# Mutations in a minibinder against a YwqK family antitoxin

The target is the toxin-antitoxin system YwqK family antitoxin from a Gemmatimonadota bacterium.

Target sequence: MTRSLLLVCGLFLGGHAALSAQAPLNFNELIERRGVYLLRGTLEPYTGPVVAMWDAVLVRERGTLLNGRWDGVHETYYFEGQLEVRESWRSGVLHGPFESFFREGAPSDKGTYRDGLLEGPYESHWSRAMTMSPHANHMPDMGPMGELAERGNYAAGQPCGEWYRWVPQDGGGLRAEDPITYAPCP

Starting binder sequence: MELKRVIFAILKLLDKYGENDEELVFNKEYVYKRIMAYLSQADIPEEYEDLVDELEDTLENFVEAEDVEEIKKYFDKALDIAKKIYKKLEENS

Predicted starting complex, target first:
């Protein structure tokens, strides 16, 4: 009974299980030279999964190296085990979506990189501690404008188009700034 | 880079690392270096030079502090100064 469920779970996790077929190397077995991670003993660029641990069980950091450079998803975790950052790499350069979270799980930043530069929609959020009034009952409704700090677009690492900011105010809560207009997005 | 955008980025950084004392202490040097890099790129109008100098002096005390209570004291002071600069920039815009 239980073995059948484990087999089914393993099958449905096959993509991830296949991705982890190679045991990850501990980061302390690598050295970095000029942006390339090398095996400490051979000084050859490492290809494969890597991990750093908070302790025997909890992951601090993991990712995949290709010829000693970050490639694919890279993740960091808080000591308590929840995800802190997920980002995407291609050939040692940030490329693809990224998202980060506060310790309590609320989103912090979200966006996309293209060839190392921010590109497209971006948003960021204040922590609840930053926005909390002494009375806590002042929190606005749960719409997309709740704890937002900034929202706009990037093109080649530069802000473009209309940007919206919300700034903490004395006594708690946020106030919206007038929109900021940058050069049009290409 | 305009000062208002630089200060907003600093406020976001301080918010992220001020959430937890252990995170702050662990990342003290990183936070310092990132803020100083932001400030190095800023166009600082003459009327803000004293406040930016105070911010920089506070950050130097922050990075040199080794006691948790002093690290938190200077961190909170830096946050207050950054908020003051931002508020003044809004009033003059």
């Amino acid at each position: 009974m239980t073995r059948s469920l484990l087999l089914v779970c393993g099958l449905f996790l096959g993509g991830h299980a296949a991705l982890s077929a190679q045991a990850p190397l501990n980061f302390n077995e690598l050295i970095e030279r000029r942006g390339v991670y090398l095996l400490r003993g051979t000084l050859e660029p490492y290809t494969g999964p890597v991990v750093a641990m908070w302790d025997a069980v909890l992951v601090r950091e993991r990712g995949t190296l290709l010829n000693g450079r970050w490639d694919g998803v890279h993740e960091t975790y808080y000591f308590e085990g929840q995800l802190e950052v997920r980002e995407s790499w291609r050939s040692g350069v940030l490329h693809g979506p990224f998202e980060s979270f506060f310790r309590e799980g609320a989103p912090s930043d979200k966006g996309t990189y293209r060839d190392g530069l921010l590109e497209g929609p971006y948003e960021s959020h204040w922590s609840r501690a930053m926005t909390m009034s002494p009375h806590a009952n002042h929190m606005p409704d749960m719409g997309p404008m709740g704890e937002l700090a900034e929202r706009g677009n990037y093109a080649a690492g530069q802000p473009c188009g209309e940007w919206y900011r919300w700034v903490p105010q004395d006594g708690g809560g946020l106030r919206a700034e007038d929109p900021i207009t940058y050069a049009p997005c290409p | 880079m305009e000062l208002k955008r630089v200060i907003f980025a600093i406020l976001k950084l301080l918010d992220k690392y001020g959430e937890n004392d252990e995170e702050l202490v662990f990342n003290k040097e990183y936070v310092y270096k990132r803020i100083m890099a932001y400030l190095s790129q800023a166009d600082i109008p003459e009327e803000y030079e004293d406040l930016v100098d105070e911010l920089e002096d506070t950050l130097e005390n922050f990075v040199e502090a080794e006691d948790v209570e002093e690290i938190k004291k200077y961190f909170d002071k830096a946050l207050d100064i950054a908020k003051k600069i931002y508020k003044k920039l809004e009033e003059n815009s």

All structures and outcomes described here are computational predictions of the interface, not measurements.

## F8H+K16Y+E19H+Y86F

The starting binder is the first template. Its Phe8 rests against target Trp126, Ala149 and their neighbours, Lys16 pairs with target Glu84, Glu19 contacts target Phe102 and Arg103, and Tyr86 hydrogen-bonds to target Glu177. With all four replaced, the mutant is far less likely to bind, by the model. It cannot be placed reliably, and no single mutation can be blamed.

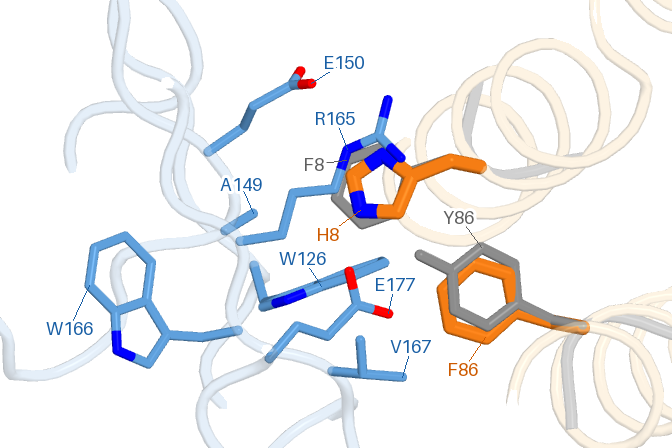
F8H and Y86F near target Trp126, Arg165 and Glu177, with old side chains gray, new ones orange and target residues blue. Throughout, dashed lines are the polar contacts of just the one model drawn; the description keeps to bonds found in a majority of the models.

## F8K+K12Y

Lysine replaces binder Phe8, and tyrosine replaces binder Lys12, which hydrogen-bonds to the backbone of target His125. Both original residues lie against target Trp126 and Ala149. The model rates binding much less likely and finds no dependable arrangement. A charge may be poorly tolerated beside these nonpolar side chains, though losing the backbone bond could also matter.

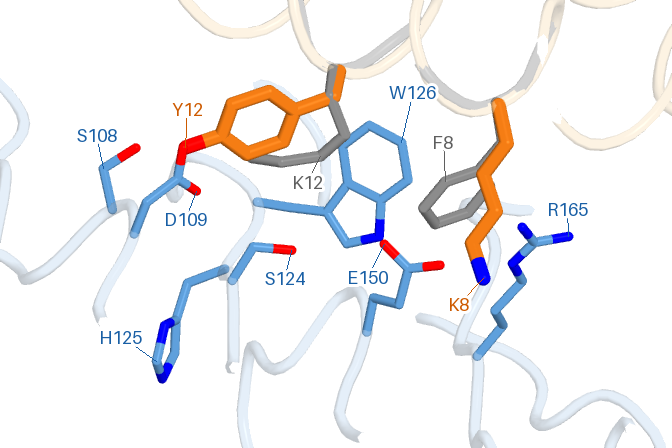
K12Y and F8K near target Asp109, His125 and Trp126.

## N20Y+Y38K

Binder Asn20 sits in a loop against target Arg103, while binder Tyr38, in helix 2, has no lasting target contact. The mutant is predicted to bind more tightly and becomes the template. The new Tyr20 also meets target Arg103, and binder Lys38 stays free. Binder Lys16 trades its salt bridge for a hydrogen bond to the backbone of target Phe101. An aromatic ring may suit arginine's flat, charged end, although neither mutation is tested alone.

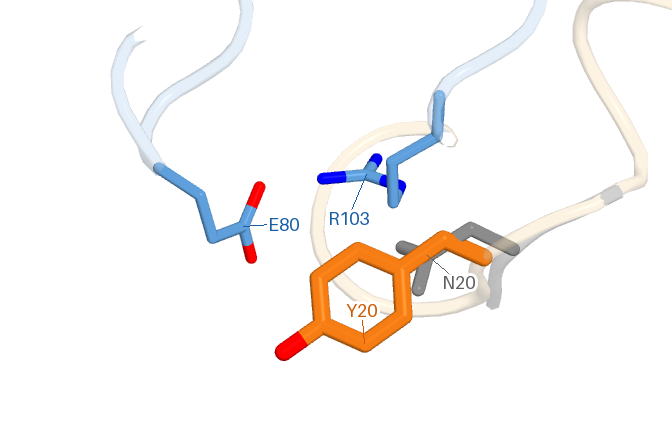
N20Y near target Glu80 and Arg103.

## E2I+K4Q+E19I+Y20L

In the template, Glu2 grazes target Tyr182, Lys4 pairs with target Glu177, Glu19 lies near the like-charged target Glu104, and Tyr20 leans on target Arg103. Replacing them weakens predicted binding. Binder Leu20 keeps the arginine contact, but Gln4 forms no salt bridge and Lys16 loses hydrogen bonds. These losses may outweigh any relief of repulsion at position 19.

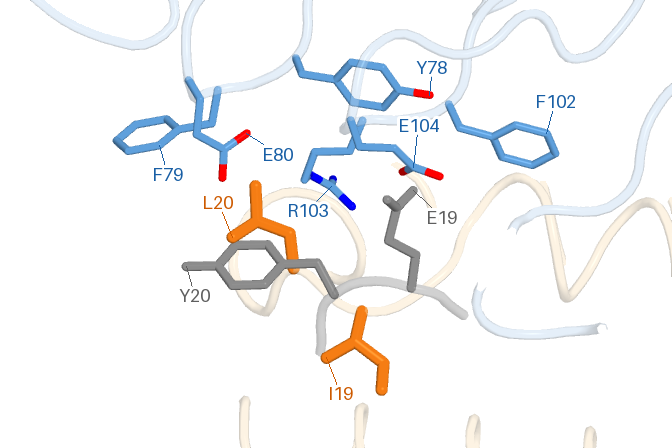
Y20L and E19I near target Phe102, Arg103 and Glu104.

## F8K+Y20E

Charged residues replace two binder rings, Phe8 beside target Trp126 and Tyr20 beside target Arg103. By the model, this mutant is far less likely to bind. No reliable complex emerges. Glutamate could in principle pair with the arginine, but the repeated setback with F8K suggests that lysine is a poor substitute for the ring.

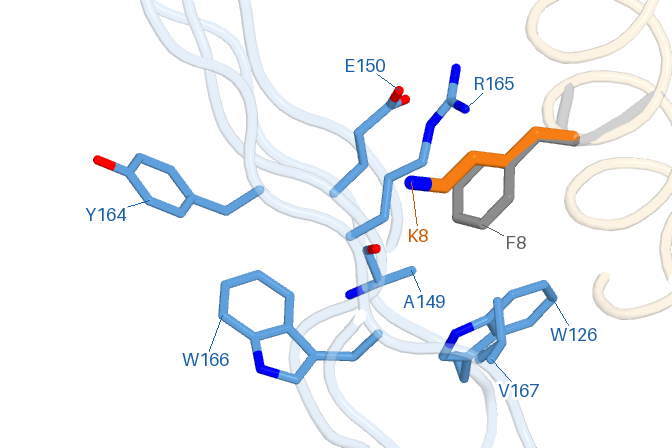
F8K near target Trp126, Ala149 and Arg165.

## K16M+F26K

Binder Lys16, in helix 1, hydrogen-bonds to target Tyr78 and the Phe101 backbone, whereas binder Phe26 has no persistent contact. The mutant is predicted to bind much more tightly and is carried forward.

The binder shifts, and its Met16 nestles against target Tyr78, Phe102 and Arg103. Binder Phe8 gains contacts with target His125 and Met130, while binder Lys26 finds no steady partner. Flexible, uncharged methionine plausibly fits this aromatic patch better than lysine, though F26K may contribute.

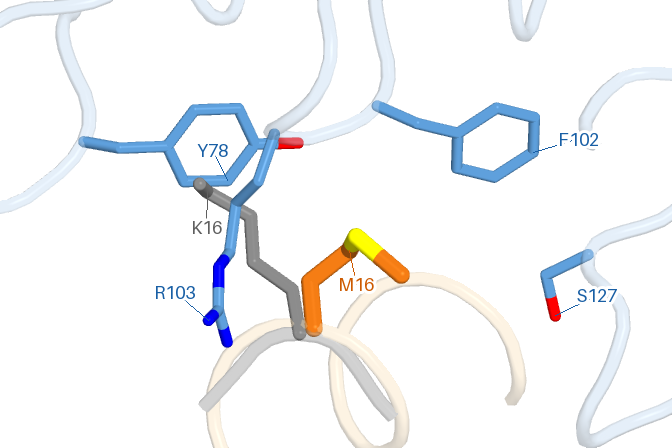
K16M near target Tyr78, Phe102 and Arg103.

## Y30H+K87E

Binder Tyr30, in helix 2, lies against target Trp54 and Arg60, and binder Lys87 has no regular partner. Predicted binding is essentially unchanged by the mutations, so the template stays. In a shifted pose, binder His30 contacts target Thr76 and hydrogen-bonds to target Glu84, while binder Glu87 brushes target Pro134. Contacts lost at target Phe79 may offset these gains.

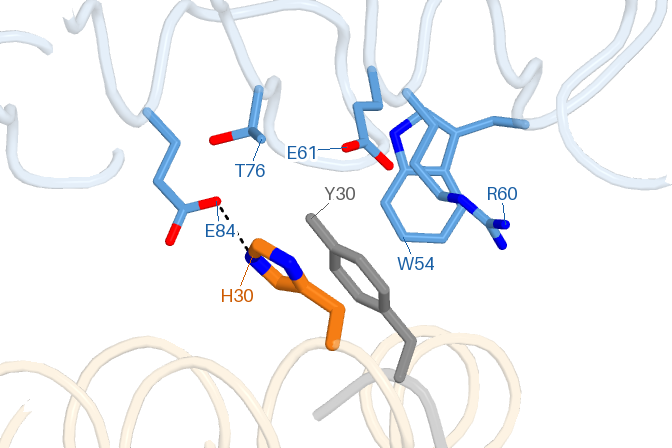
Y30H near target Trp54, Arg60, Thr76 and Glu84.

## E2L+K87Q

Binder Glu2 only skims target Pro159, and binder Lys87, in helix 4, has no stable contact. The model judges the mutant far less likely to bind and cannot position it with confidence. The sparse original contacts do not explain this result.

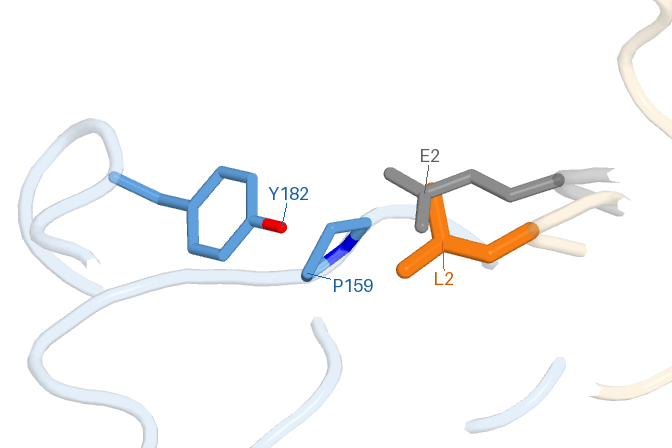
E2L near target Pro159 and Tyr182.

## D15S+N27I

Binder Asp15 hydrogen-bonds to target Ser127 and touches target Ala129, while binder Asn27 lies against target Trp54 and Phe79. The mutant is predicted to bind much more weakly. The pose shifts, leaving binder Ser15 with only glancing contacts and Ile27 with target Trp54 alone. Serine may be too short to stand in for aspartate, but the loss at target Phe79 could also count.

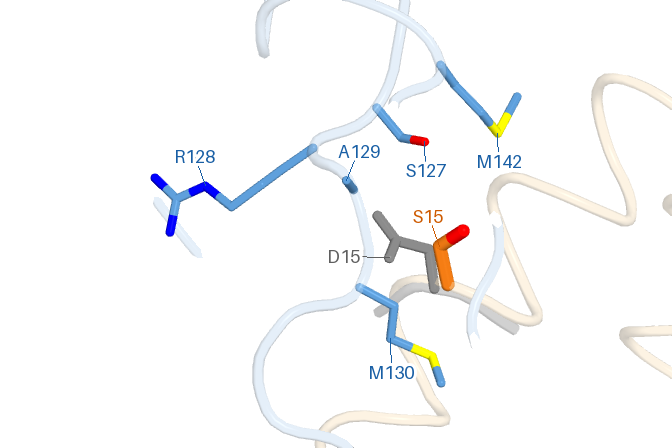
D15S near target Ser127, Ala129 and Met130.

## F8I+K12R

Isoleucine replaces binder Phe8, which contacts target His125, Trp126, Met130 and Ala149. Arginine replaces binder Lys12, which pairs with target Asp109 and hydrogen-bonds to target Ser108, Ser124 and the His125 backbone. Binding becomes far less likely by the model, with no trustworthy structure. Since the mutations preserve hydrophobicity and charge, shape probably matters at one or both sites.

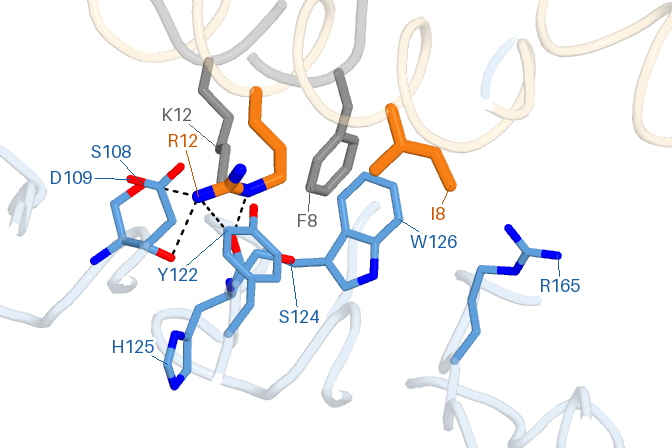
K12R and F8I near target Ser108, Asp109, Ser124 and Trp126.

## K4R+E19G+Y30H+L79A

Binder Lys4 sits near the like-charged target Arg165, Glu19 pairs with target Arg103, and Tyr30 contacts target Trp54 and Arg60. Binder Leu79 has no steady contact. This mutant is predicted to bind more tightly and becomes the template.

As the binder shifts, its Arg4 forms a salt bridge with target Glu150 and lies along target Arg165. Binder His30 again hydrogen-bonds to target Glu84, while binder Gly19 and Ala79 make no lasting contacts. Y30H gave no net gain alongside K87E, so arginine's longer reach is a plausible, though unisolated, source of the improvement.

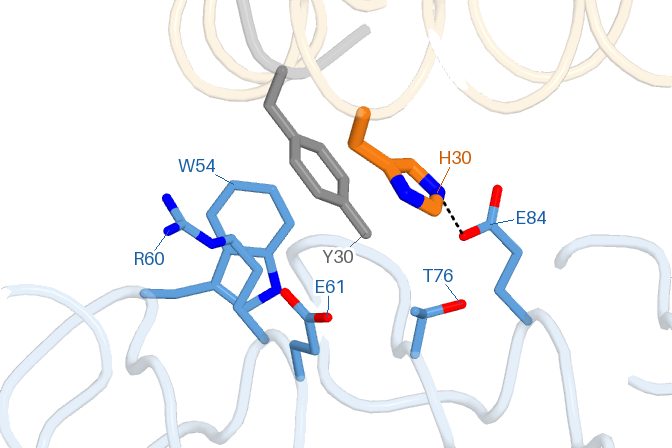
Y30H near target Trp54, Thr76 and Glu84.

## F8K+D15K

Lysines replace binder Phe8, which touches target His125, Trp126 and Ala149, and binder Asp15, which touches target Ala129. The mutant is much less likely to bind, by the model. Like the earlier F8K mutants, it has no credible pose. Loss of the ring is again suspect, and the charge reversal at position 15 may add to it.

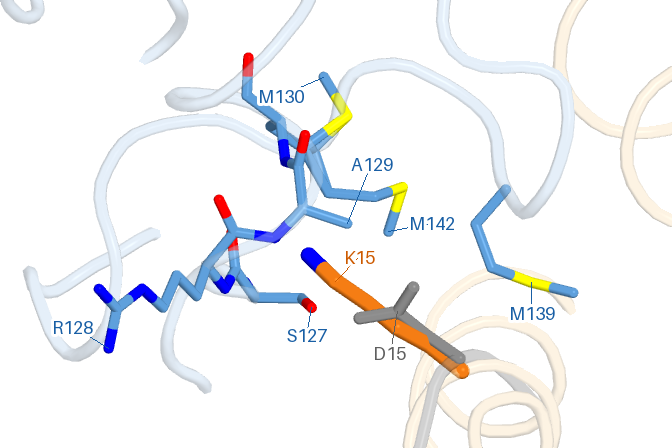
D15K near target Ser127, Arg128 and Ala129.

## E22K+Y86E

Binder Glu22 rests on target Phe79, and binder Tyr86, in helix 4, hydrogen-bonds to target Arg165. Predicted binding is far weaker after mutation. Binder Lys22 retains its contact, but Glu86 loses the hydrogen bond and lies near target Glu177. Repulsion between these acids may drive the accompanying shift, in which binder Arg4 leaves target Glu150 for Glu177.

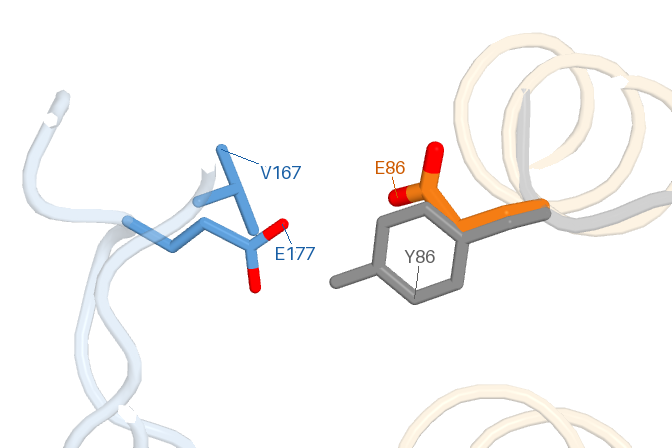
Y86E near target Val167 and Glu177.

## A9K+L11M+M16Y+Y20W

In the template, Ala9 grazes target Asp109, Leu11 has no steady partner, Met16 fits against target Tyr78, Phe102 and Arg103, and Tyr20 meets the same arginine. The mutant is expected to bind much more weakly. It adopts a different pose, with binder Lys9 pairing with target Glu150, Met11 touching target Trp126 and Trp20 staying on target Arg103. Binder Tyr16 makes the hydrogen bonds that Lys16 once made. The added bulk may prevent the template's fit, a cost the new contacts apparently do not repay.

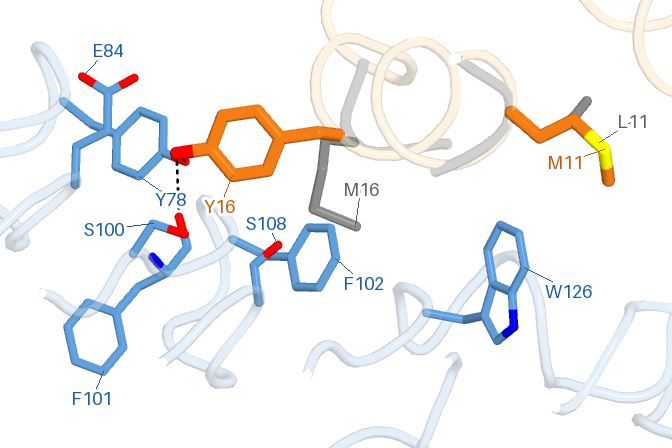
M16Y and L11M near target Tyr78, Phe102 and Trp126.

## N27S+R34F

On binder helix 2, Asn27 contacts target Trp54 and Arg34 contacts target Val85. Replacing both sharply weakens predicted binding. Neither new residue holds a target contact, and binder Arg4 again switches from target Glu150 to Glu177. These modest helix 2 contacts may therefore help to orient the whole binder.

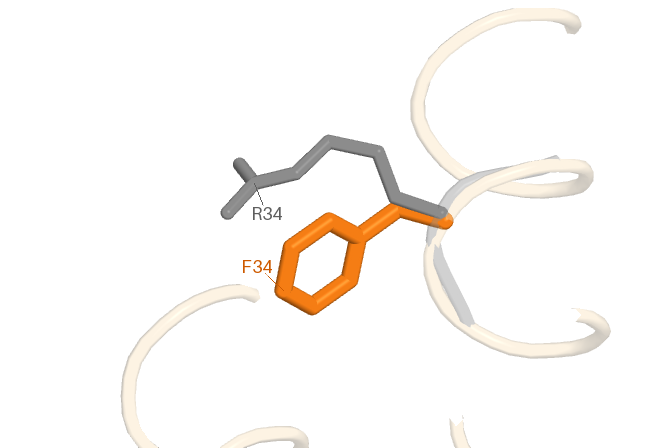
R34F, with no target residue close enough to be drawn.

## R5T+A9V+K12M+E23K

Three of the replaced binder residues form salt bridges: Arg5 with target Glu150, Lys12 with target Asp109 and Glu23 with target Arg103. The fourth, Ala9, lightly touches target Asp109. The model finds binding far less likely and settles on no reliable complex. Removing several charge pairs at once is the probable cause, though their shares cannot be separated.

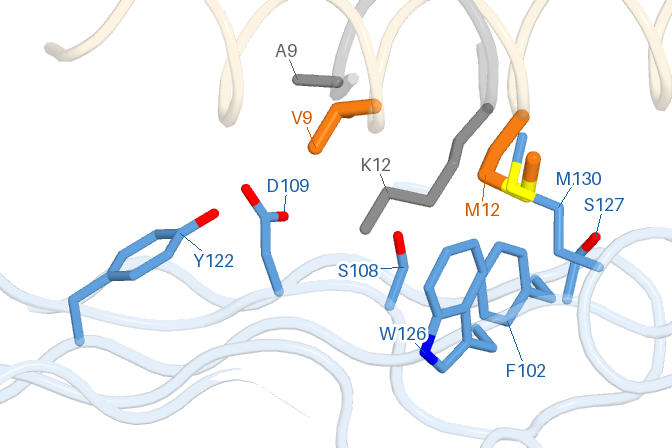
K12M and A9V near target Phe102, Ser108 and Asp109.

## M16A+Y17W

Binder Met16 contacts target Tyr78, Phe102 and Arg103, and binder Tyr17 hydrogen-bonds to target Glu84. The mutant is predicted to bind more weakly. Binder Trp17 preserves that bond and reaches target Trp54. Binder Ala16 keeps target Tyr78 and a backbone hydrogen bond, but loses packing against target Phe102 and Arg103, suggesting that alanine is too small for this patch.

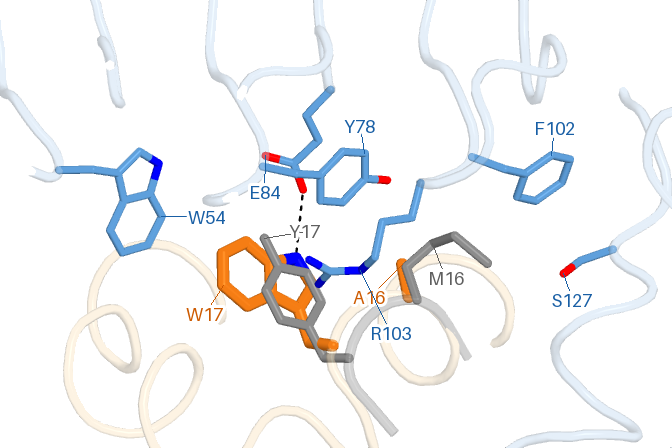
M16A and Y17W near target Trp54, Tyr78, Glu84 and Phe102.

## E23W+Q41Y+Y86Q+E90D

Binder Glu23 lies against target Trp54, Tyr78 and Phe79 and pairs with target Arg103. Binder Gln41 skims target Tyr113 and Gly116, while binder Tyr86 and Glu90 both engage target Arg165. The four mutations make predicted binding much weaker. Binder Trp23 keeps the aromatic contacts but loses the salt bridge and a hydrogen bond, and Tyr41 has no steady partner. Binder Gln86 scarcely reaches target Arg165, and binder Asp90 sits near the like-charged target Glu177. The lost polar interactions probably account for the decline.

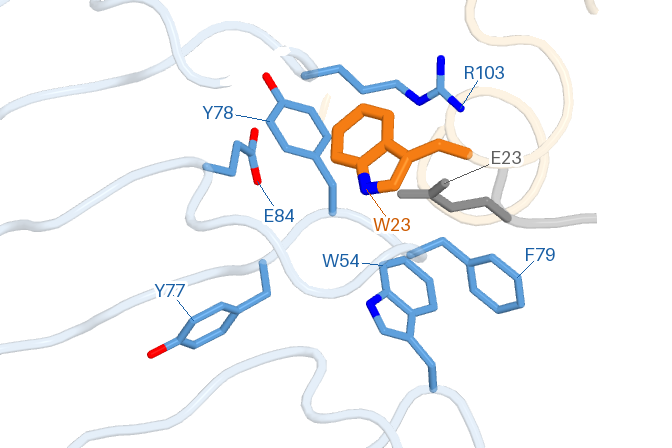
E23W near target Trp54, Tyr78, Phe79 and Arg103.

## K4R+K16M+E19G+N20Y+F26K+Y30H+Y38K+L79A

The best design combines N20Y+Y38K, K16M+F26K and K4R+E19G+Y30H+L79A. It is predicted to bind much more tightly than the starting binder, and its interface is modelled with confidence.

Final binder sequence: MELRRVIFAILKLLDMYGGYDEELVKNKEHVYKRIMAKLSQADIPEEYEDLVDELEDTLENFVEAEDVEEIKKYFDKAADIAKKIYKKLEENS

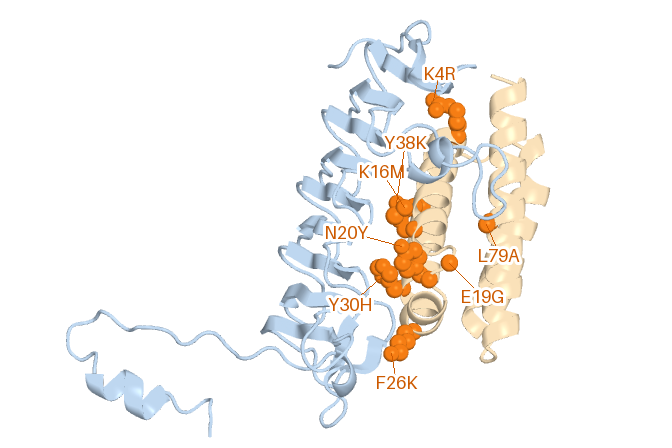
The final complex, with the target pale blue, the binder pale orange and side chains that differ from the start as orange spheres.

## What the predictions favor

Because mutations always come in groups, these preferences are inferences. On binder helix 1, the predictions favor phenylalanine at position 8 against target Trp126, and lysine at 12 among target Ser108, Asp109 and Ser124. They also favor a flexible, nonpolar methionine at 16 against target Tyr78 and Phe102, arginines at 4 and 5 for target Glu150, and aspartate at 15 beside target Ala129.

Elsewhere on the binder, tyrosine at 20 and glutamate at 23 suit target Arg103, while Asn27 and Arg34 appear to seat helix 2. Position 30 accepts tyrosine or histidine. On helix 4, binder Tyr86 and Glu90 supply polar partners for target Arg165.

The predictions disfavor replacing binder Phe8 or Lys12, even with similar residues, as well as alanine or tyrosine at 16 and an acid at 86 near target Glu177. Hydrophobic replacements for binder Glu2 also accompany poorer predictions, for reasons the contacts leave unclear.